# Reading a Mixed Strand-and-Helix Site on a HicB-like Antitoxin

One glutamate gives this site its character. It sits on a target helix whose neighboring contact residues are mostly nonpolar (alanine, methionine, valine, leucine), so an acidic group stands beside a greasy strip. Next to the helix runs a strand with a more polar edge. What should a binder place against each part?

The target is a HicB-like antitoxin domain, from a family known for neutralizing partner toxins. The binder is a nanobody, and numbering runs sequentially along each chain as shown. Everything here, structures and binding outcomes alike, is computed; nothing has been measured at the bench.

Target sequence: MEFTAVYIEVPEGFIAFVEELPGVNTQGETLQEARENLQEATAMVLEANRELAEQSLAGKTVVKEQFVPVP

Starting binder sequence: QVQLQESGGGLVQAGGSLRLSCAASGSSISIKAMGWYRQAPGKEREFVAGINWDGDTNYADSVKGRFTISRDNAKNTVYLQMNSLKPEDTAVYYCAVLRHWIGGPFYGSTENVDYWGQGTQVTVSS

A model of the two together, with the target as the first chain:
Amino acid sequence: MEFTAVYIEVPEGFIAFVEELPGVNTQGETLQEARENLQEATAMVLEANRELAEQSLAGKTVVKEQFVPVP
Amino acid sequence: QVQLQESGGGLVQAGGSLRLSCAASGSSISIKAMGWYRQAPGKEREFVAGINWDGDTNYADSVKGRFTISRDNAKNTVYLQMNSLKPEDTAVYYCAVLRHWIGGPFYGSTENVDYWGQGTQVTVSS
């Protein structure tokens, strides 16, 4: 499964988002900065979502496994 | 290297209104996501409102419908219009440049703040 990063050039630099992940948006003065910021923003959202999910599992018997969707 | 200076705070009676301003200098904020946070005595700093570069906004539930965030990129300035003020709105209000415009459970996290302003006191009396 692959994500698609989108960078839109604007006079002040670039705005960026991930098409598959609504709510992951950032910016940079250069394309390289926007790339780095997009990596950070994505990581922050995924970690926050993981932490929230873990809180909901307290006290439950669960099975976890790695999930890689097949194309 | 951006510097943020808030103004417009003060003492106001419950039910009243104030407009906060946040003037940015040193760097353009036109493509930056911006936010307002507040810290009441004895409490942690909490998210109030945010605005991204294209004008999309987000609000804490406690202020939704009463506060309006806006921006004027030509003046490099962000505003917070606060209406129907309540004593529980008493706090130091901070302008912030956000690292990212993100959603989800931690969108108002202080970890997403790149730069803080100096703060302006808002006191709402009964």

The glutamate is the target's Glu40. In the starting model the binder's His100 hydrogen-bonds to it and to the target's Thr26. Each round below tests one or two swaps on the incumbent, the best-ranked design so far.

## The strand edge

What does a large aromatic ring do at the second binding loop? The first swap is tryptophan 53 to serine. In the incumbent, the binder's Trp53 rests against the target's Ile15.

Prediction: the swap ranks worse, and the incumbent stays. Ser53 only grazes Ile15, although the binder's Ser27 gains a hydrogen bond to the target's Glu29. Probably the small, polar serine gives up nonpolar contact that the ring supplied.

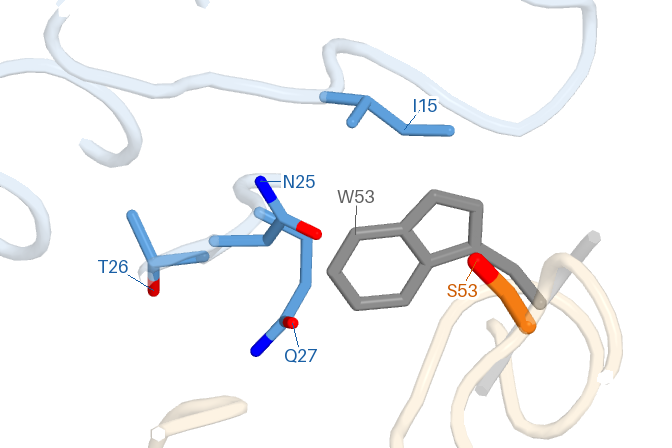
Close-up of tryptophan 53 to serine with the target's Ile15, Asn25, Thr26 and Gln27; the old side chain is gray, the new one orange and the target's residues blue. Dashes in these pictures mark polar contacts in a single prediction; the text goes by what most predictions agree on, which may be fewer bonds.

How much of a tryptophan's value lies in its side chain, if its backbone is already bonded? The swap is tryptophan 101 to alanine, in the third loop. The binder's Trp101 shares a backbone-to-backbone hydrogen bond with the target's Asn25 and also lies against it.

Prediction: binding is predicted to diminish, so the incumbent is kept. Ala101 retains both kinds of contact with Asn25, and the binder's His100 and Phe106 each pick up contact with the target's Met44. The contact list doesn't explain the drop; lost aromatic bulk is a plausible reason.

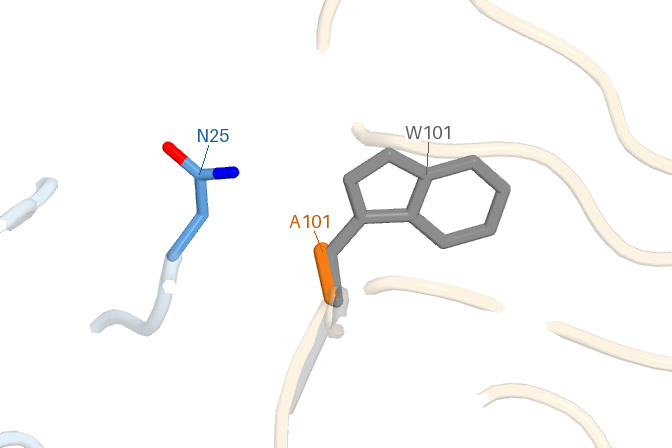
Close-up of tryptophan 101 to alanine, with the target's Asn25.

Can the neighboring stretch carry longer side chains? This round pairs leucine 98 to methionine with glycine 103 to arginine. The binder's Leu98 has only slight contact with the target's Gln27, while its Gly103 forms a backbone-to-backbone hydrogen bond with the target's Gly23.

Prediction: the pair ranks about level, and the incumbent remains. Met98 has no lasting target contact. Arg103 keeps the backbone bond and adds contact with Gly23, while the binder's Asn52 gains a hydrogen bond to the target's Asn25. One inference is that these additions are too modest to matter, or are offset elsewhere.

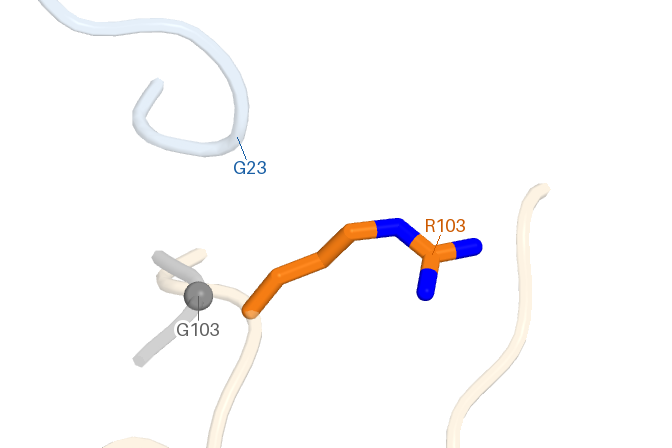
Close-up of glycine 103 to arginine, with the target's Gly23.

## The first loop's isoleucine

What does the strand ask of the first loop? Two swaps come together: isoleucine 31 to serine and asparagine 112 to leucine. The binder's Ile31 lies against the target's Glu12 and Gln27; its Asn112 touches the target's Met44.

Prediction: the pair is expected to hurt badly, and the incumbent holds. The model finds no trustworthy placement, so the new contacts can't be read. Serine's loss of nonpolar surface may contribute, but the pairing leaves the blame unassigned.

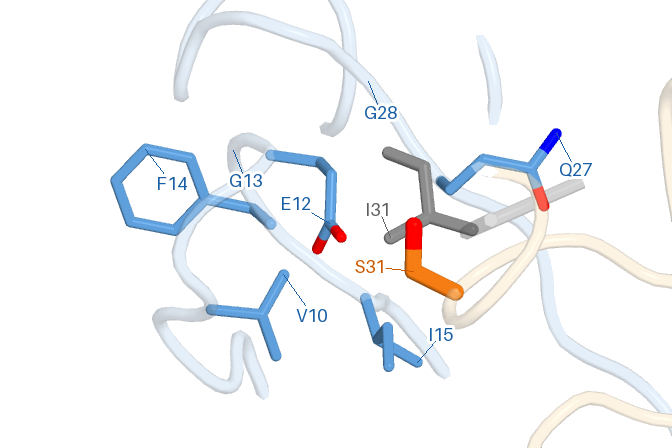
Close-up of isoleucine 31 to serine, with the target's Val10, Glu12, Gly13, Phe14, Ile15, Gln27 and Gly28.

Would an amide do at the same position? The swaps are isoleucine 31 to asparagine and glutamate 111 to tryptophan. Ile31 has the contacts just described, and the binder's Glu111 makes marginal contact with the target's Met44.

Prediction: the effect is strongly negative, leaving the incumbent in place. Again the pose is too uncertain to interpret. Asparagine's polarity is a reasonable suspect, though the bulky new Trp111 could equally be at fault.

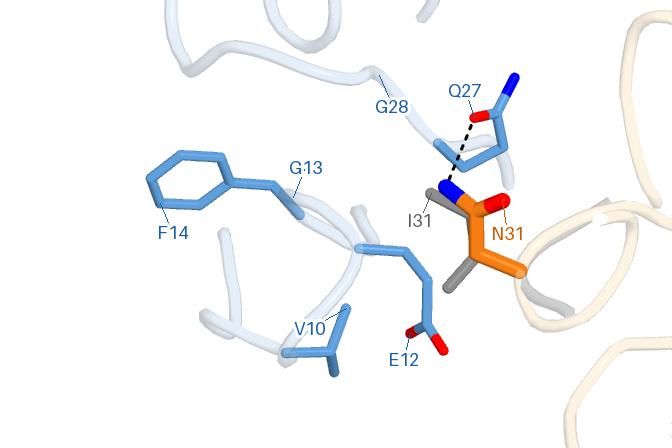
Close-up of isoleucine 31 to asparagine, with the target's Val10, Glu12, Gly13, Phe14, Gln27 and Gly28.

Does a ring that can also hydrogen-bond suit this spot? Here isoleucine 31 to histidine joins glycine 103 to threonine. The binder's Ile31 still touches Glu12 and Gln27 of the target, and its Gly103 still bonds through the backbone with the target's Gly23.

Prediction: the double swap ranks far worse and isn't carried forward. No dependable pose emerges. Histidine is more polar than isoleucine, which may matter, but this round can't separate it from the change at 103.

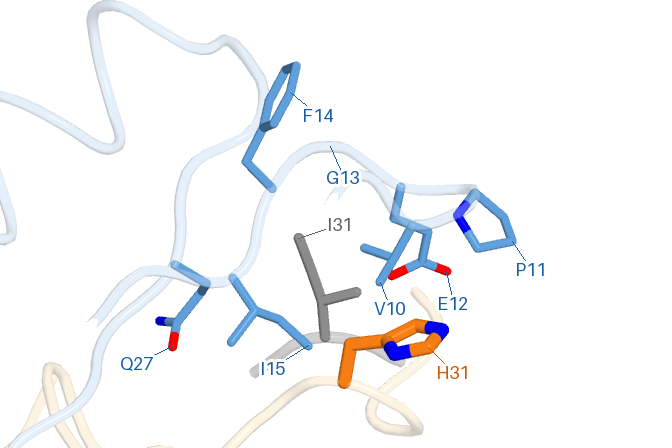
Close-up of isoleucine 31 to histidine, with the target's Val10, Pro11, Glu12, Gly13, Phe14, Ile15 and Gln27.

## The third loop, from glycine to helix

What if the third loop gains an acid at one end and a hydroxyl at the other? The swaps are glycine 103 to aspartate and phenylalanine 106 to tyrosine. The binder's Gly103 has its backbone bond with the target's Gly23, and its Phe106 rests on the target's Ala48.

Prediction: the predicted effect is positive, and this design becomes the incumbent. Asp103 keeps the backbone bond and adds contact with Gly23. Tyr106 reaches both Ala48 and Leu52 of the target, and the binder's Asn52 gains a hydrogen bond to the target's Asn25. The added contacts probably help, but neither swap can claim the gain alone.

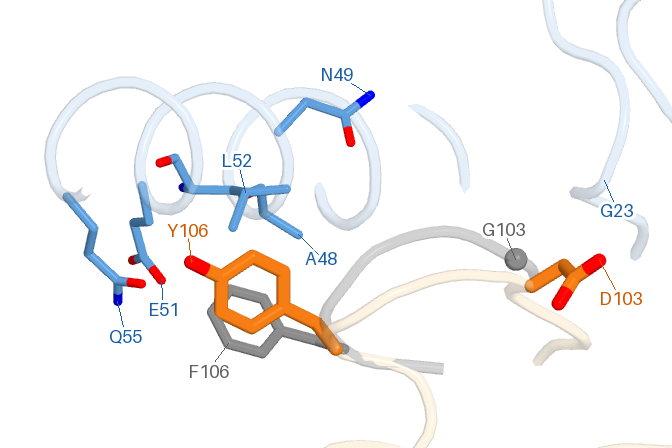
Close-up of phenylalanine 106 to tyrosine and glycine 103 to aspartate, with the target's Gly23, Ala48, Asn49, Glu51, Leu52 and Gln55.

Could a positive charge in the first loop exploit the target's nearby Glu12? The round combines isoleucine 31 to arginine with asparagine 52 to leucine. The binder's Ile31 now touches the target's Glu12, Ile15 and Gln27, while its Asn52 hydrogen-bonds to the target's Asn25.

Prediction: the pair is predicted to diminish binding sharply, and the incumbent stands. The modelled placement is unreliable. Leucine can't replace asparagine's side-chain hydrogen bonding, and arginine exchanges a nonpolar group for a charged one; either could contribute.

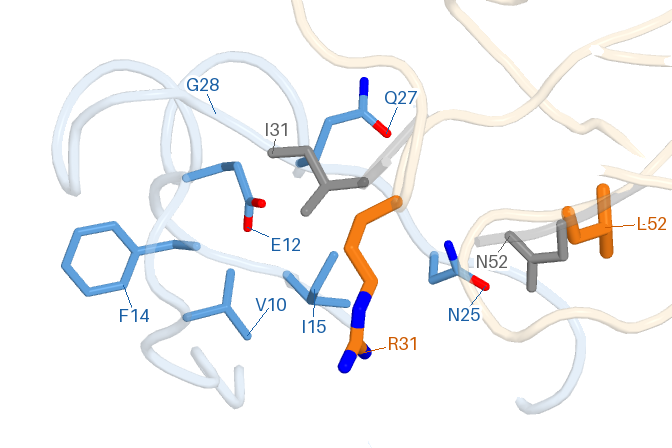
Close-up of isoleucine 31 to arginine and asparagine 52 to leucine, laid onto the earlier design's pose, with the target's Val10, Glu12, Phe14, Ile15, Asn25, Gln27 and Gly28.

Is a nonpolar side chain enough at 101, or does the ring count? Tryptophan 101 to isoleucine comes with tyrosine 106 to asparagine. The binder's Trp101 bonds to and lies against the target's Asn25; its Tyr106 covers the target's Ala48 and Leu52.

Prediction: the outcome is much worse, with no change of incumbent. The model offers no pose worth reading. Both swaps remove an aromatic ring, a likely but unproven cause.

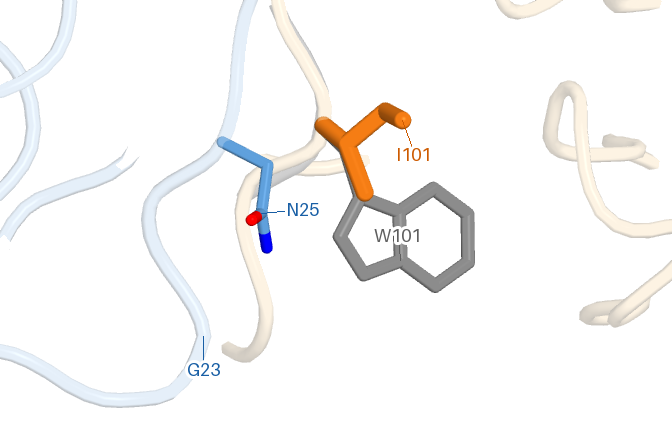
Close-up of tryptophan 101 to isoleucine, with the target's Gly23 and Asn25.

When a residue bonds through its backbone, does its side chain matter? The single swap is arginine 99 to asparagine. The binder's Arg99 makes backbone hydrogen bonds to the target's Thr26 and Gln27.

Prediction: essentially no change, and the incumbent stays. Asn99 makes the same backbone bonds. The likely inference is that the arginine side chain, charge included, adds little here.

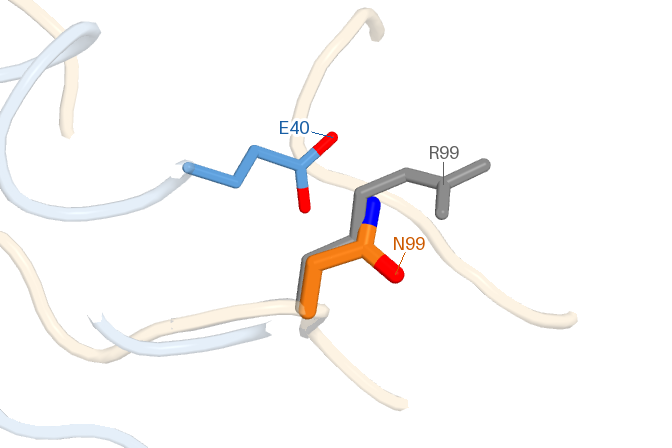
Close-up of arginine 99 to asparagine, with the target's Glu40.

## Aromatic residues on strand and helix

What if one ring is exchanged for another while a new ring faces the helix? The swaps are tryptophan 53 to tyrosine and isoleucine 102 to phenylalanine. The binder's Trp53 touches the target's Ile15; its Ile102 touches the target's Met44 and Val45.

Prediction: the pair ranks better and becomes the incumbent. Tyr53 contacts the target's Ile15 and Asn25, while Phe102 reaches Val24 as well as Met44 and Val45. A larger nonpolar side chain at 102 plausibly suits these neighbors, though the two swaps share the credit.

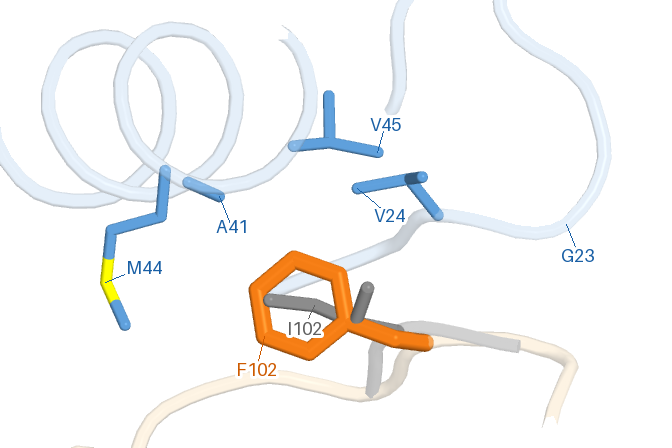
Close-up of isoleucine 102 to phenylalanine, with the target's Gly23, Val24, Ala41, Met44 and Val45.

How do the strand and helix respond when both lose a ring? Tyrosine 53 to serine is joined by tyrosine 107 to lysine. The binder's Tyr53 covers Ile15 and Asn25 of the target; its Tyr107 rests against the target's Val45 and Ala48 and hydrogen-bonds to Asn49.

Prediction: the swaps are expected to hurt, and the incumbent is retained. Ser53 keeps only slight contact with Ile15, and Lys107 has no stable target contact. The binder's Tyr106 also trades Leu52 for Met44. Lost aromatic surface is the simplest inference, with the blame shared.

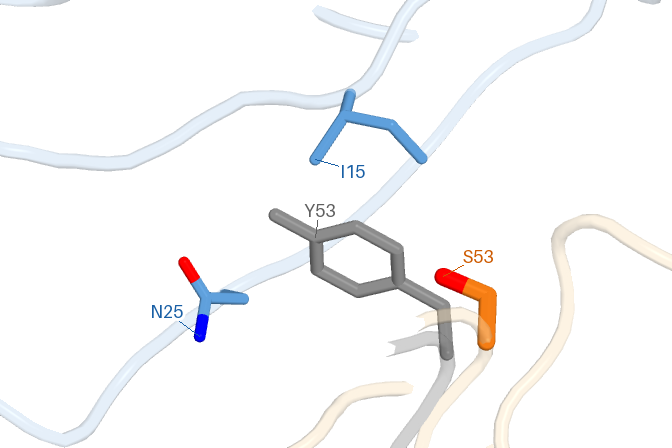
Close-up of tyrosine 53 to serine, with the target's Ile15 and Asn25.

Can a long charged side chain and a new ring trade roles in the third loop? The swaps are tryptophan 101 to arginine and aspartate 103 to phenylalanine. The binder's Trp101 meets the target's Asn25 as before, and its Asp103 bonds to and touches the target's Gly23.

Prediction: a large negative effect, so the incumbent survives. Arg101 actually gains contacts, touching the target's Ile15, Asn25 and Gln27 and adding a hydrogen bond to Asn25. Yet Phe103 has no steady target contact, and the binder's Lys32, Asn52 and Tyr53 lose contacts with the strand. Those losses may outweigh the gains.

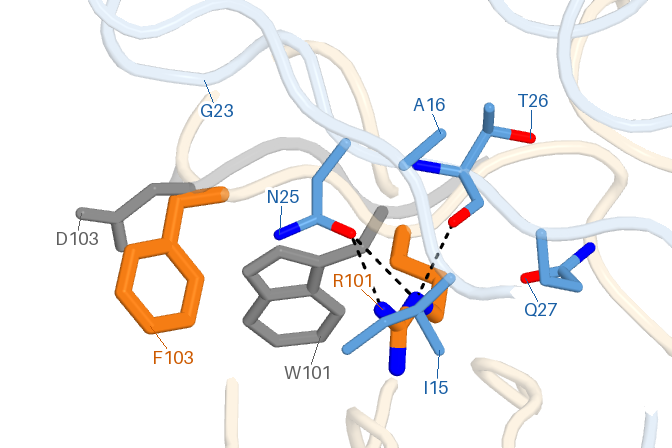
Close-up of tryptophan 101 to arginine and aspartate 103 to phenylalanine, with the target's Ile15, Ala16, Gly23, Asn25, Thr26 and Gln27.

What does a compact, ringed but non-aromatic residue do beside the helix? The lone swap is tyrosine 106 to proline. In the incumbent, the binder's Tyr106 touches the target's Leu52.

Prediction: the swap is predicted to boost binding, and it sets a new incumbent. Pro106 rests against the target's Met44 and Ala48 instead. A compact nonpolar residue probably suits these nonpolar neighbors, and here the gain belongs to one swap.

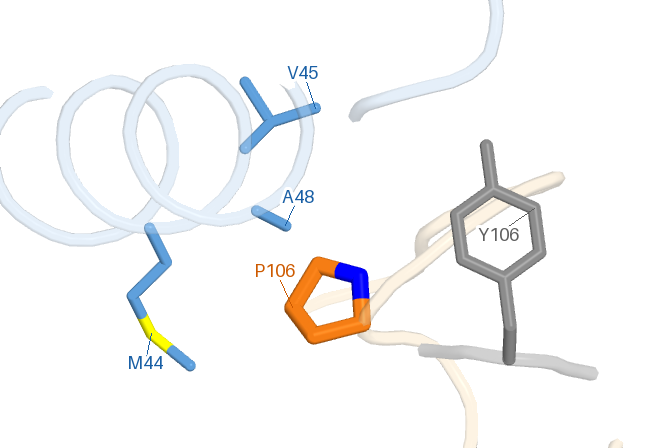
Close-up of tyrosine 106 to proline, the old binder laid onto the new pose, with the target's Met44, Val45 and Ala48.

## Charge and shape across the site

If arginine at 31 finds an acidic partner, does that pay? Isoleucine 31 to arginine is paired with tryptophan 101 to valine. The binder's Ile31 touches the target's Glu12, Ile15 and Gln27; its Trp101 bonds to and lies against Asn25.

Prediction: the pair ranks far worse, and the incumbent stays. Arg31 does form a salt bridge with the target's Glu29 and a side-chain hydrogen bond to the backbone of Glu12, and its own backbone bonds to Gln27. But Val101 keeps only its backbone bond, and the binder's Ser30, Lys32 and Asn52 lose contacts. New charge pairing apparently doesn't compensate for the combined losses.

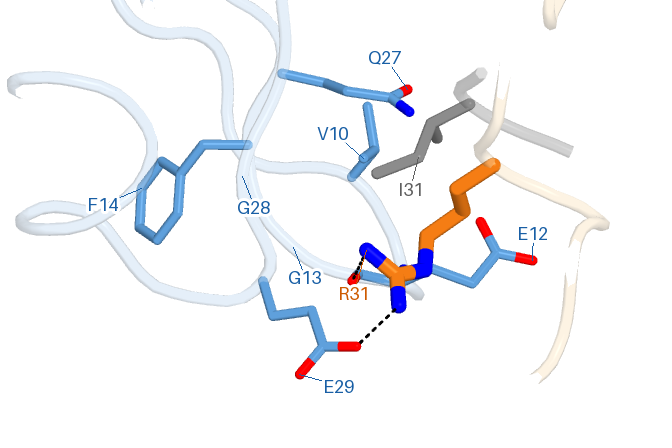
Close-up of isoleucine 31 to arginine, with the target's Val10, Glu12, Gly13, Phe14, Gln27, Gly28 and Glu29.

Does the hydroxyl on Tyr53 matter? Tyrosine 53 to phenylalanine arrives with alanine 33 to proline. The binder's Tyr53 covers the target's Ile15 and Asn25, and its Ala33 lightly brushes Gln27.

Prediction: the ranking hardly moves, and the incumbent is kept. Phe53 holds Ile15 but not Asn25; Pro33 still brushes Gln27. The retained ring may explain the small effect, although opposing effects of the two swaps could also cancel.

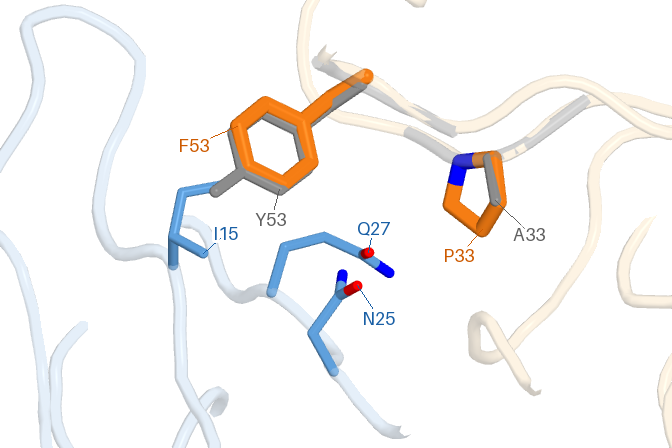
Close-up of tyrosine 53 to phenylalanine and alanine 33 to proline, with the target's Ile15, Asn25 and Gln27.

What does the histidine facing Glu40 contribute? Histidine 100 to glutamine is tried with proline 106 to phenylalanine. The binder's His100 hydrogen-bonds to the target's Thr26 and Glu40 and touches Thr26, Asn37, Glu40 and Ala41; its Pro106 rests on Met44 and Ala48.

Prediction: binding is expected to suffer heavily, and the incumbent remains. No credible pose is available. Glutamine can hydrogen-bond but lacks histidine's aromatic ring, one possible reason; the change at 106 is another.

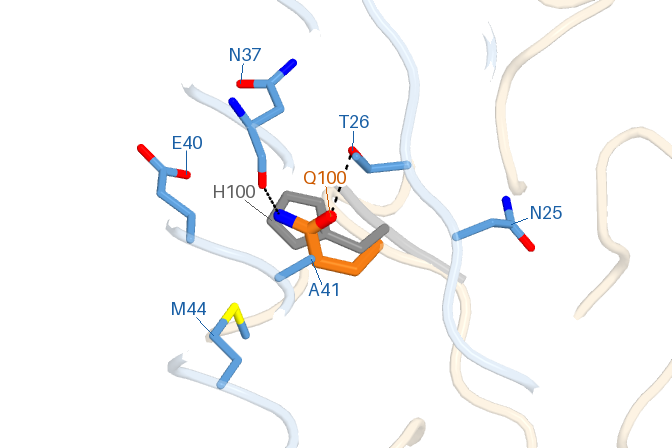
Close-up of histidine 100 to glutamine, with the target's Asn25, Thr26, Asn37, Glu40, Ala41 and Met44.

Might lysine at 31 work if an aromatic ring stays at 101? The swaps are isoleucine 31 to lysine and tryptophan 101 to tyrosine. Again the binder's Ile31 touches the target's Glu12, Ile15 and Gln27, and its Trp101 bonds to and lies against Asn25.

Prediction: the effect is strongly negative, and the incumbent is unchanged. Lys31 touches only Glu12, and Tyr101 keeps just its backbone bond. The binder's Pro106 gains Val45, but its Lys32, Asn52 and Tyr53 each lose a strand contact. Less nonpolar contact at 31 is a likely factor, not an isolated one.

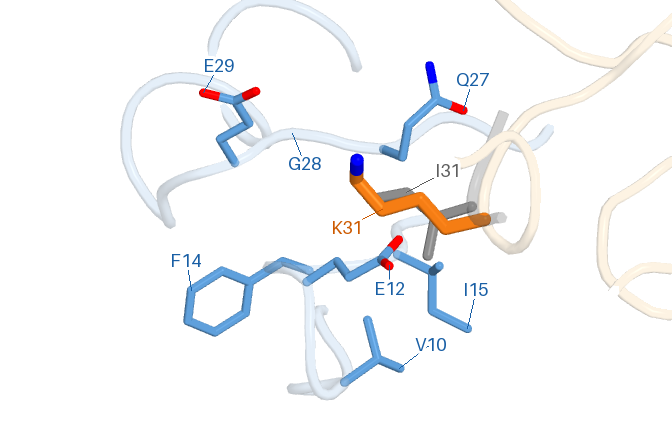
Close-up of isoleucine 31 to lysine, with the target's Val10, Glu12, Phe14, Ile15, Gln27, Gly28 and Glu29.

## The assembled interface

The overall best design carries Tyr53, Phe102, Asp103 and Pro106. It is predicted to rank far better than the start, with a confidently modelled interface.

Final binder sequence: QVQLQESGGGLVQAGGSLRLSCAASGSSISIKAMGWYRQAPGKEREFVAGINYDGDTNYADSVKGRFTISRDNAKNTVYLQMNSLKPEDTAVYYCAVLRHWFDGPPYGSTENVDYWGQGTQVTVSS

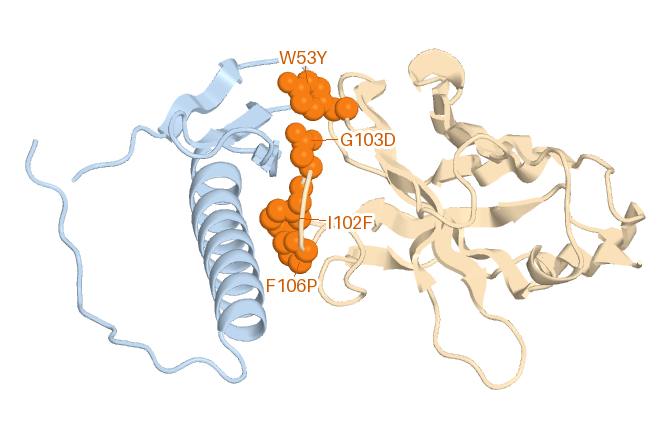
The whole final complex, with the target pale blue, the binder pale orange and the side chains that differ from the start shown as orange spheres.

## What this target wants from a binder

Against the strand, the predictions favor nonpolar isoleucine at binder position 31. Serine, asparagine, histidine, arginine and lysine all appear in much worse designs, though always with a second swap. At 53 they favor an aromatic ring: serine alone ranks worse than tryptophan, while tyrosine and phenylalanine appear in designs that hold up. Tryptophan remains the favored choice at 101; only its loss to alanine is tested alone.

Against the helix, phenylalanine at 102 and proline at 106 offer nonpolar contact, with the proline's benefit isolated. Keep His100 facing the target's Glu40 and Tyr107 near Val45 and Ala48, while remembering that their replacements were tested only in pairs.

Near the target's Gly23, aspartate at 103 belongs to an improved pair. Arginine there is roughly neutral in its pair, while threonine and phenylalanine appear in poor ones, so the side-chain rule remains unsettled. Asn52's hydrogen bond to Asn25 also looks worth preserving, on similarly shared evidence. At 99, the backbone bonds seem to matter more than the side chain, which leaves some freedom.

What should a designer avoid? The predictions disfavor polar or charged replacements at 31, a small side chain at 53 or 101, and trust in a new salt bridge to make up for lost contacts elsewhere.